Engineer: The target is an HTH arsR-type domain-containing protein from Chloroflexota: MPVPSLDELSLLHERVCKAVGEPRRIQILYALDARPHNVSELAEALGLPQSTVSRHLTILRQSSLVVAQRSGSSITYSLADGGIIEVLDRMRRVLRDALSRQPSLVG

The starting binder is a 117-residue nanobody: QLQLVESGGGLVQAGGSLRLSCTASGSTGNMGWFRQGPGKEREFVAVIEASGGNTYYVDSVKGRFTISRDNAKNTLYLQMNSLKSEDTAVYYCAAGSSEDPDVFNYWGKGTRVTVSS

Backbone model:
Amino acid sequence: MPVPSLDELSLLHERVCKAVGEPRRIQILYALDARPHNVSELAEALGLPQSTVSRHLTILRQSSLVVAQRSGSSITYSLADGGIIEVLDRMRRVLRDALSRQPSLVG
Amino acid sequence: QLQLVESGGGLVQAGGSLRLSCTASGSTGNMGWFRQGPGKEREFVAVIEASGGNTYYVDSVKGRFTISRDNAKNTLYLQMNSLKSEDTAVYYCAAGSSEDPDVFNYWGKGTRVTVSS
């Protein structure tokens, strides 16, 4: 099986890997998977300042992982593509499986 | 208590440049710049992440602004080139602590940038 080109992998890195390389942005993606949120709702749900959430939403929107829609006087955010959640879920399974090969010191 | 002090703001003609500085009184986590224009809410401008040194910019400033930091001086910079009238705002430095590096709980008082046509 051929190795993907560096050009393709660089684009993947720039558009997806950087965006999901921060745990707070991953938390936001999962919250939006449950339902759309505005900044205040995400801030309350995650226990974060609105400025922190707003910054991460800007980054996620510019990476095309979330979309913003005006609803009256507020902006509501939702996932652009739920496929990112499937990827994150798979990454979490990989981590769990790797940790299972390292038995606990208590065991 | 972490303290942040901005400097470098001023009046500049459109197309001009300014360099903002922000000095922290101690160790910081992530650091960034926000701005608040007349009649607008405070908006994210740029961030430099402590882990990995990744930088992110709001689209409206990409290619014109550069964020950087000097850890030896505990100082954050924003080089602002090709300034436009819509860049007129009070610019705020923000930081996380070493214990909670991504949560911006520490803010400077701001420095005013006015871009005239």

How does it sit?

Analyst: Numbering each chain sequentially, the binder's E49, D100 and D102 form salt bridges with target R25, R24 and R55, respectively, on a largely helical, basic surface. Binder F44, V47 and F104 also lie against R55. All structures and binding outcomes here are computed, not measured. Each trial changes the reference, meaning the best design so far.

Engineer: Binder F104, in the CDR3 loop, rests against target R55. How should F104R affect complex formation?

Analyst: It is predicted to be strongly disfavoured, and no reliable pose emerges. A positive side chain beside R55 probably trades packing for repulsion.

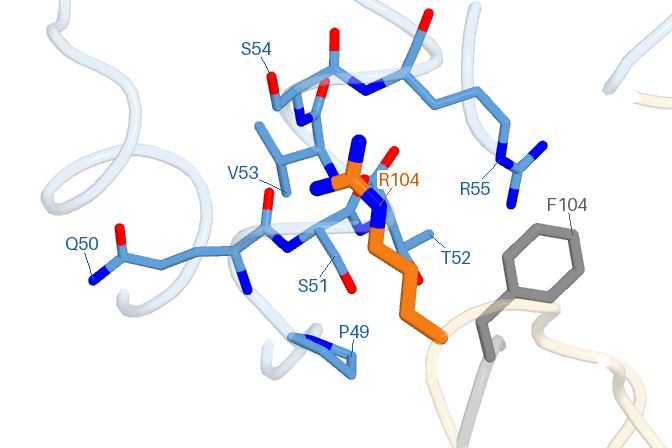
F104R overlaid on the reference pose, with the old side chain gray, the new one orange and target residues, including S51, T52 and R55, blue. In every panel, a dashed line is a polar contact in that particular model; only those that persist from model to model count as bonds in the text.

Engineer: Binder D102, also in CDR3, pairs with target R55, hydrogen-bonds to H56 and touches R24, close to the like-charged E22. What is expected of D102S?

Analyst: Binding is likely much impaired, with no dependable placement. In this design, the salt bridge to R55 may be worth more than relief from E22.

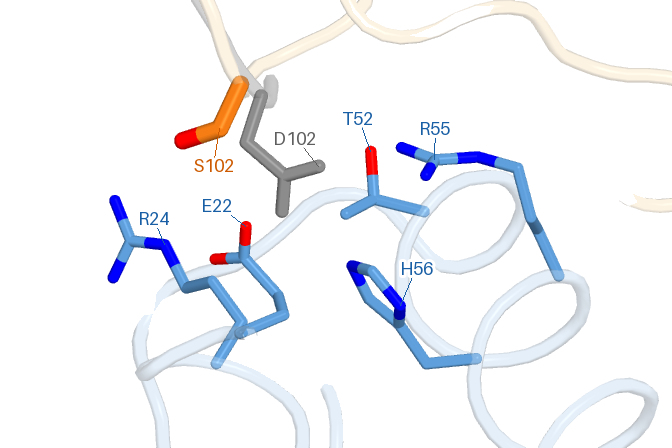
D102S overlaid on the reference pose, with target E22, R24, R55 and H56.

Engineer: Would D102Y, replacing that same R55 partner with a ring, beat the reference?

Analyst: Probably not; it would fall far short. Its contacts are uncertain, but tyrosine removes the charge and may crowd the site.

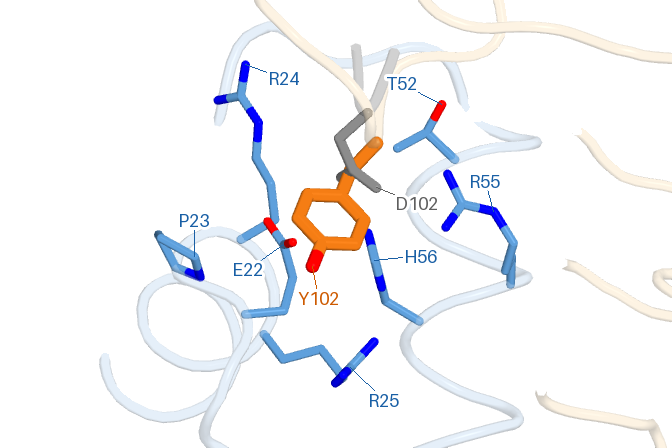
D102Y overlaid on the reference pose, with target E22, R24, R25, R55 and H56.

Engineer: Nearby, binder D100 forms a salt bridge with target R24. Does D100W cost us anything?

Analyst: Yes, a great deal of predicted binding, and the pose becomes uncertain. Tryptophan can stack on arginine, but that apparently cannot replace the charge pair here.

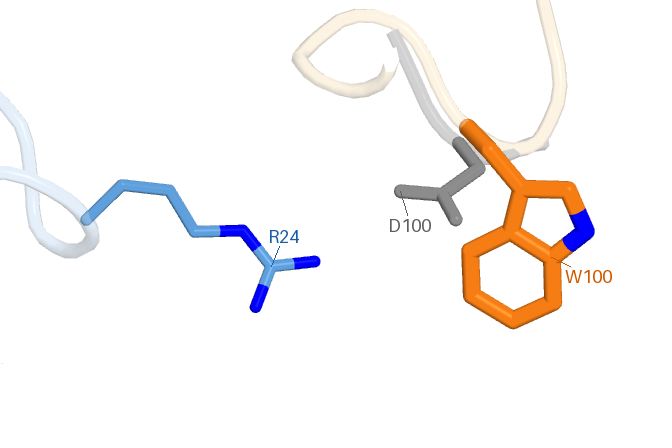
D100W overlaid on the reference pose, with target R24.

Engineer: D102E lengthens the binder acid that contacts target R55 and H56. What would it do to binding strength?

Analyst: Probably weaken it, though less severely than serine or tyrosine. There is no trustworthy pose, but the comparison suggests that charge helps in this design and that the extra length fits poorly.

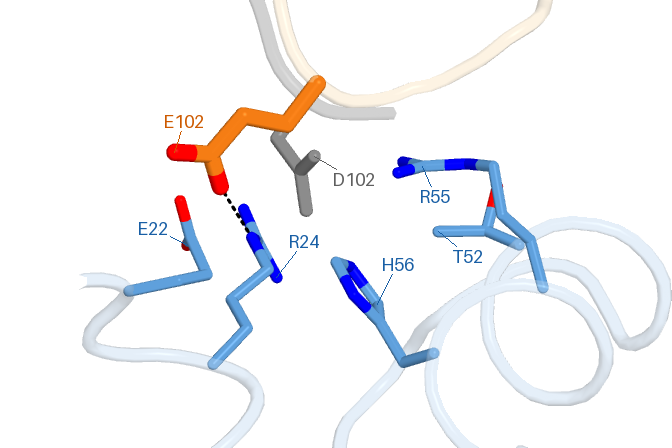
D102E with target E22, R24, T52, R55 and H56.

Engineer: Binder E49, in CDR2, pairs with target R25 while lying near E22. Does E49Y enhance binding?

Analyst: No, predicted binding drops sharply, and the binder has no clear placement. Losing the R25 pairing probably outweighs removing a like charge near E22.

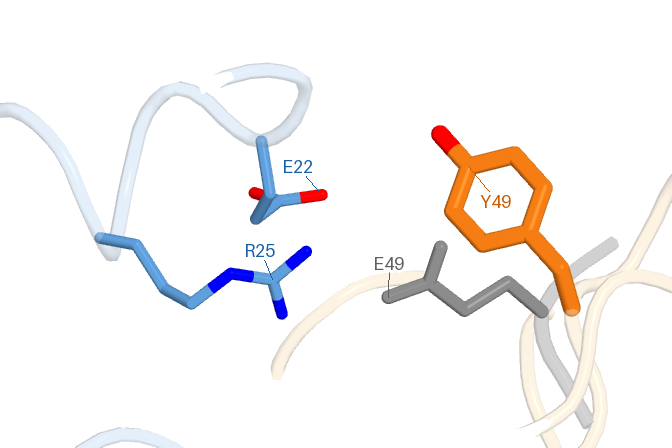
E49Y overlaid on the reference pose, with target E22 and R25.

Engineer: Back at binder D102, among target R24, R55 and H56, what is the prediction for D102W?

Analyst: Complex formation is predicted to be heavily disfavoured. No new contacts can be trusted, though a large neutral ring plausibly shares tyrosine's problems.

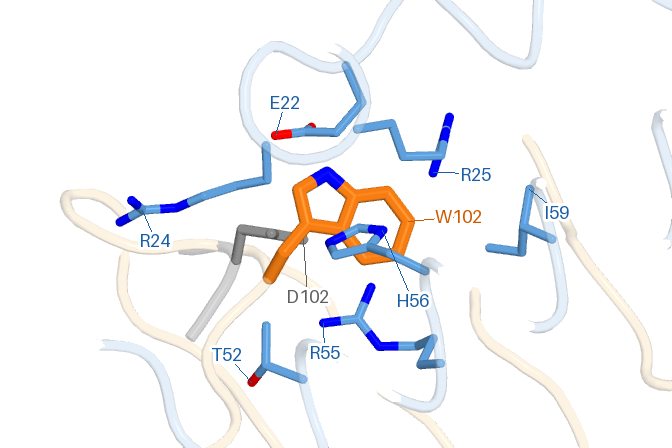
D102W overlaid on the reference pose, with target E22, R24, R55, H56 and I59.

Engineer: D100Q swaps the binder's acid facing target R24 for an amide. How should it compare with the reference?

Analyst: Likely far weaker, without a settled pose. Glutamine is polar but neutral, so this result and D100W together point to a need for negative charge.

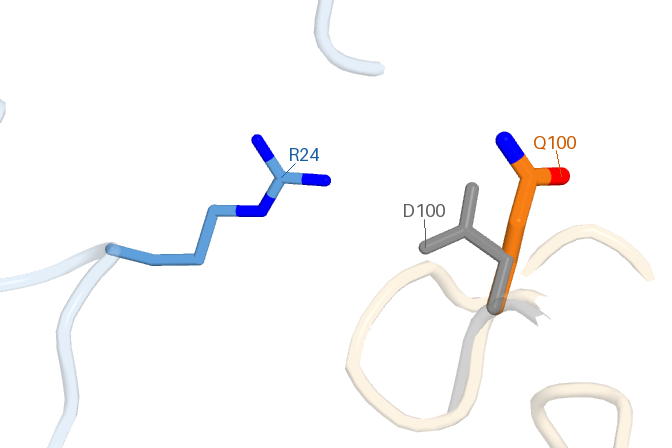
D100Q overlaid on the reference pose, with target R24.

Engineer: Binder Y56, at the edge of CDR2, lies against target K18, R25 and I59, hydrogen-bonding to R25 and the K18 backbone. Would Y56H outdo the reference?

Analyst: Probably not; it would trail by a wide margin. The geometry is unresolved, but the smaller histidine may be unable to span those packing and hydrogen-bond partners.

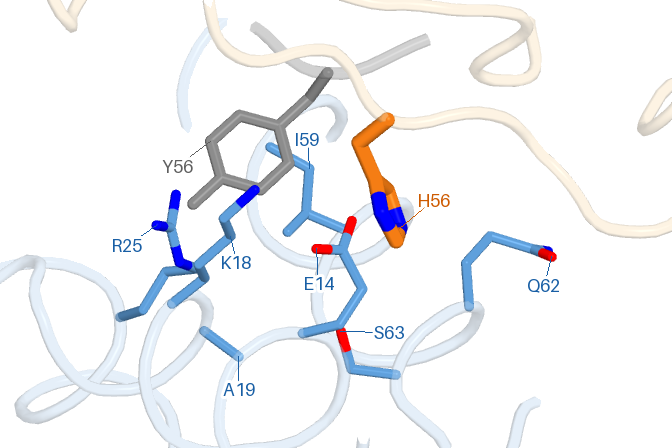
Y56H with target K18, A19, R25, I59 and Q62.

Engineer: Binder N54, in CDR2, leans on target K18. Is there a cost to N54I?

Analyst: Yes, a large predicted loss, with no convincing pose. A branched hydrophobic side chain may suit this spot poorly, though the original contact hardly explains so large a drop.

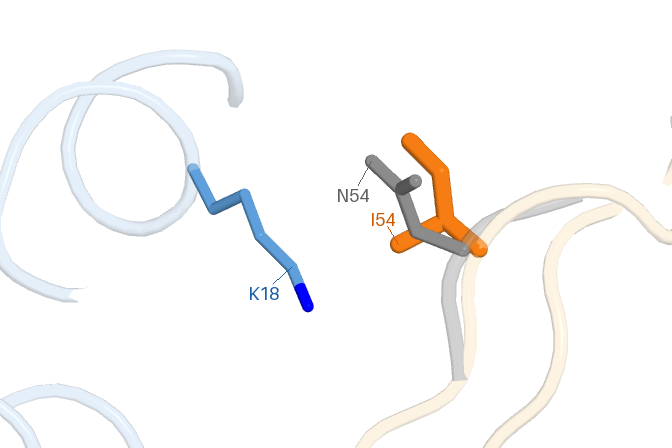
N54I overlaid on the reference pose, with target K18.

Engineer: F104W enlarges the binder ring lying on target R55. What would you expect?

Analyst: Probably much weaker binding, and the model cannot place it reliably. Aromatic character alone seems insufficient, so phenylalanine's size and shape may matter.

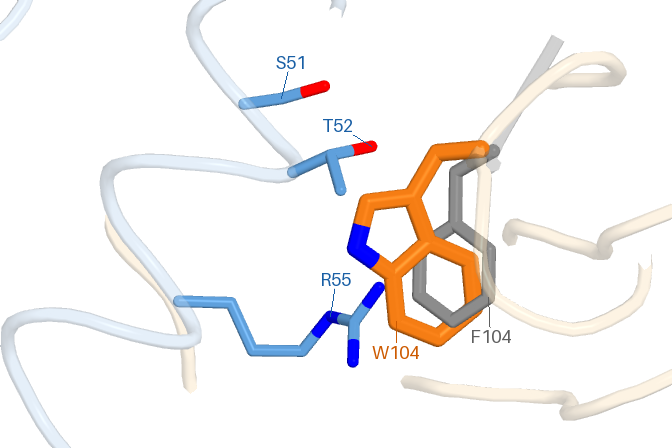
F104W overlaid on the reference pose, with target S51, T52 and R55.

Engineer: Binder V103, in CDR3, touches P49 in a target loop. Does V103L improve binding?

Analyst: No, it greatly reduces predicted binding and leaves the pose in doubt. Leucine is longer and branches farther from the backbone, which could upset a close fit.

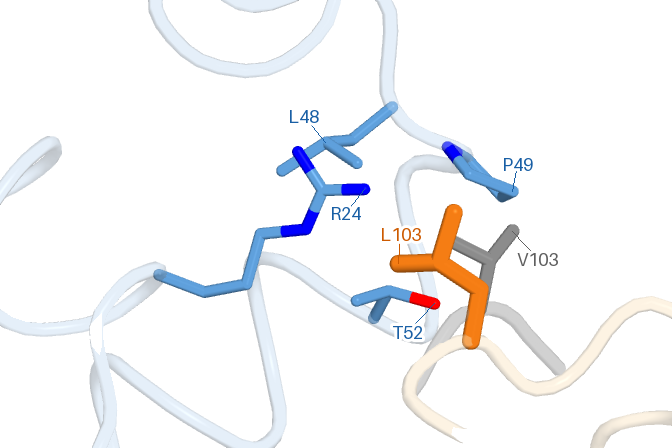
V103L overlaid on the reference pose, with target R24, L48, P49 and T52.

Engineer: Binder N30, in CDR1, makes no consistent target contact. What does N30D do to complex formation?

Analyst: It is predicted to be strongly favoured, and this variant becomes the reference. D30 only grazes target R55, while binder D102 loses its salt bridge to R55 and now pairs with R24. Extra negative charge may suit this basic surface, but so slight a contact does not fully explain the gain.

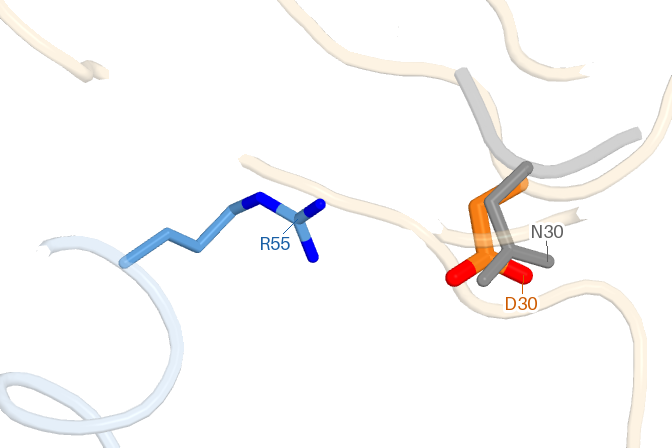
N30D with target R55.

Engineer: With N30D carried forward, binder E49 still pairs with target R25 near E22. What is expected of E49Y here?

Analyst: Likely much impaired relative to the new reference, again with no reliable placement. The added acid at position 30 apparently cannot stand in for one facing R25.

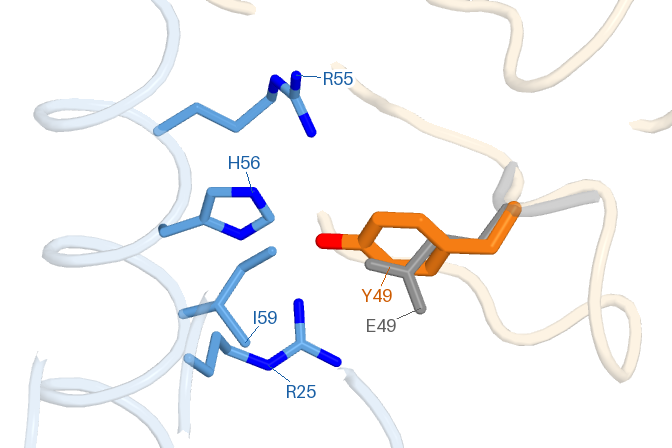
E49Y overlaid on the reference pose, with target R25, R55, H56 and I59.

Engineer: Would E49A, trimming that same R25 partner to a methyl group, beat the reference?

Analyst: Probably not; it would fall well behind. A49 keeps no lasting contact with the target. Since small and large replacements both fare far worse, the missing salt bridge is a likelier cause than crowding.

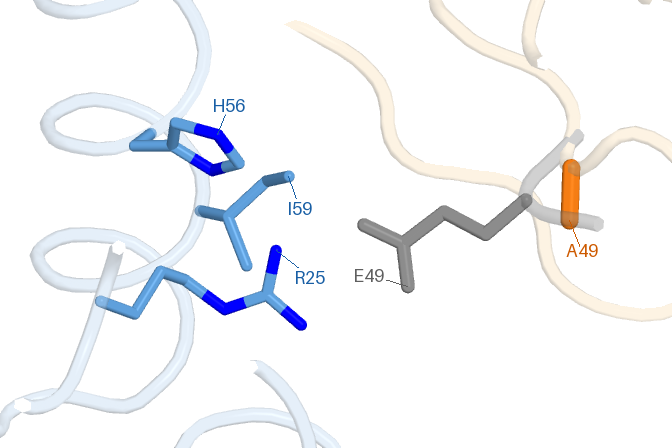
E49A with target R25, H56 and I59.

Engineer: Binder D102 now pairs with target R24 and hydrogen-bonds to R55 and H56, still near E22. Does D102W cost anything in this setting?

Analyst: Yes, much of the predicted binding is lost, and no clear pose remains. Tryptophan is probably too bulky in either background.

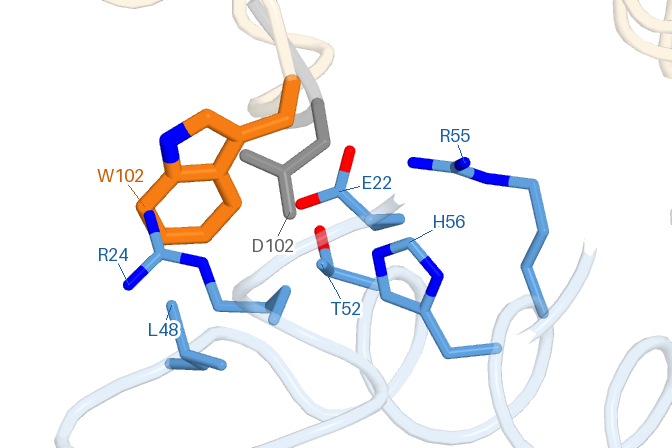
D102W overlaid on the reference pose, with target E22, R24, L48, R55 and H56.

Engineer: And what would D102S do here, replacing that acid between target E22, R24 and H56 with a small hydroxyl side chain?

Analyst: Probably strengthen binding, so it becomes the reference. S102 touches and hydrogen-bonds to target E22, with backbone hydrogen bonds to R55 and H56. Binder V103 also gains packing against target R24 and L48. The same change is strongly disfavoured without N30D. One reading is that D30 supplies enough negative charge to free position 102 to exchange repulsion from E22 for a hydrogen bond.

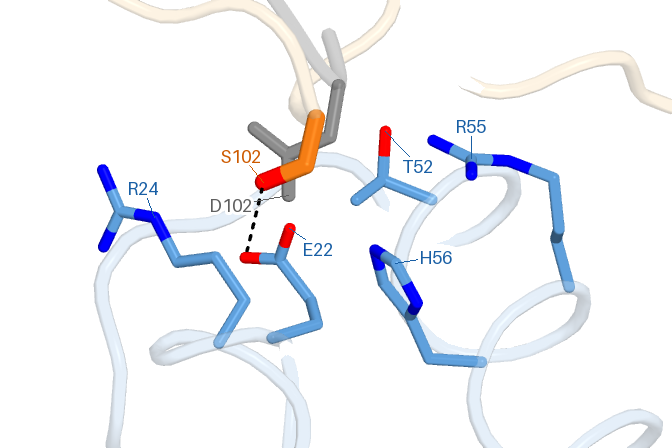
D102S with target E22, R24, T52, R55 and H56.

Engineer: Which design comes out best overall?

Analyst: N30D+D102S, predicted to bind far better than the start, with moderate confidence in its interface: QLQLVESGGGLVQAGGSLRLSCTASGSTGDMGWFRQGPGKEREFVAVIEASGGNTYYVDSVKGRFTISRDNAKNTLYLQMNSLKSEDTAVYYCAAGSSEDPSVFNYWGKGTRVTVSS

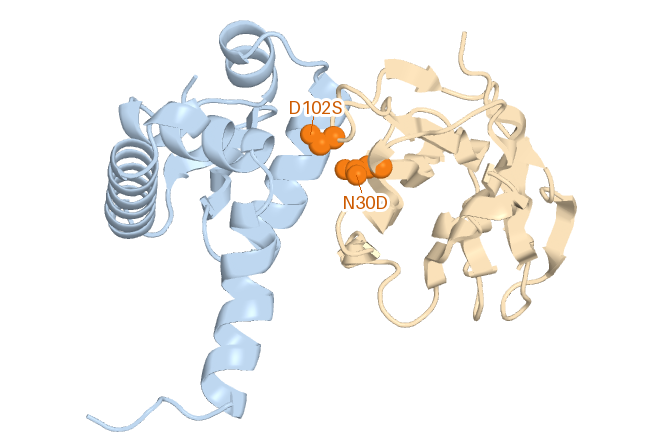
The final complex, with the target pale blue, the binder pale orange and the N30D+D102S side chains as orange spheres.

Engineer: What does this target want from a binder?

Analyst: The predictions favour acids facing its arginines: binder E49 with target R25, D100 with R24 and, in the final model, D59 with R61. They also favour aspartate at binder position 30, although its role is unclear, since it ends up near target E22 with no salt bridge. Once D30 is present, position 102 does best with a small serine that can hydrogen-bond to E22. Without D30, aspartate is preferred there.

Around those charges, the models favour closely fitted aromatic and hydrophobic side chains: binder F104 on target R55, Y56 on I59, and V103 against R24, L48 and P49. Binder F34, F44 and V47 also surround R55, though no trial tests them or D59. Beside target K18, the polar N54 is preferred to isoleucine.

The predictions argue against neutralising binder positions 49 or 100, putting bulk at 102 or placing a positive charge at 104. Even the conservative-looking Y56H, V103L and F104W are strongly disfavoured, which suggests that shape needs preserving along with charge.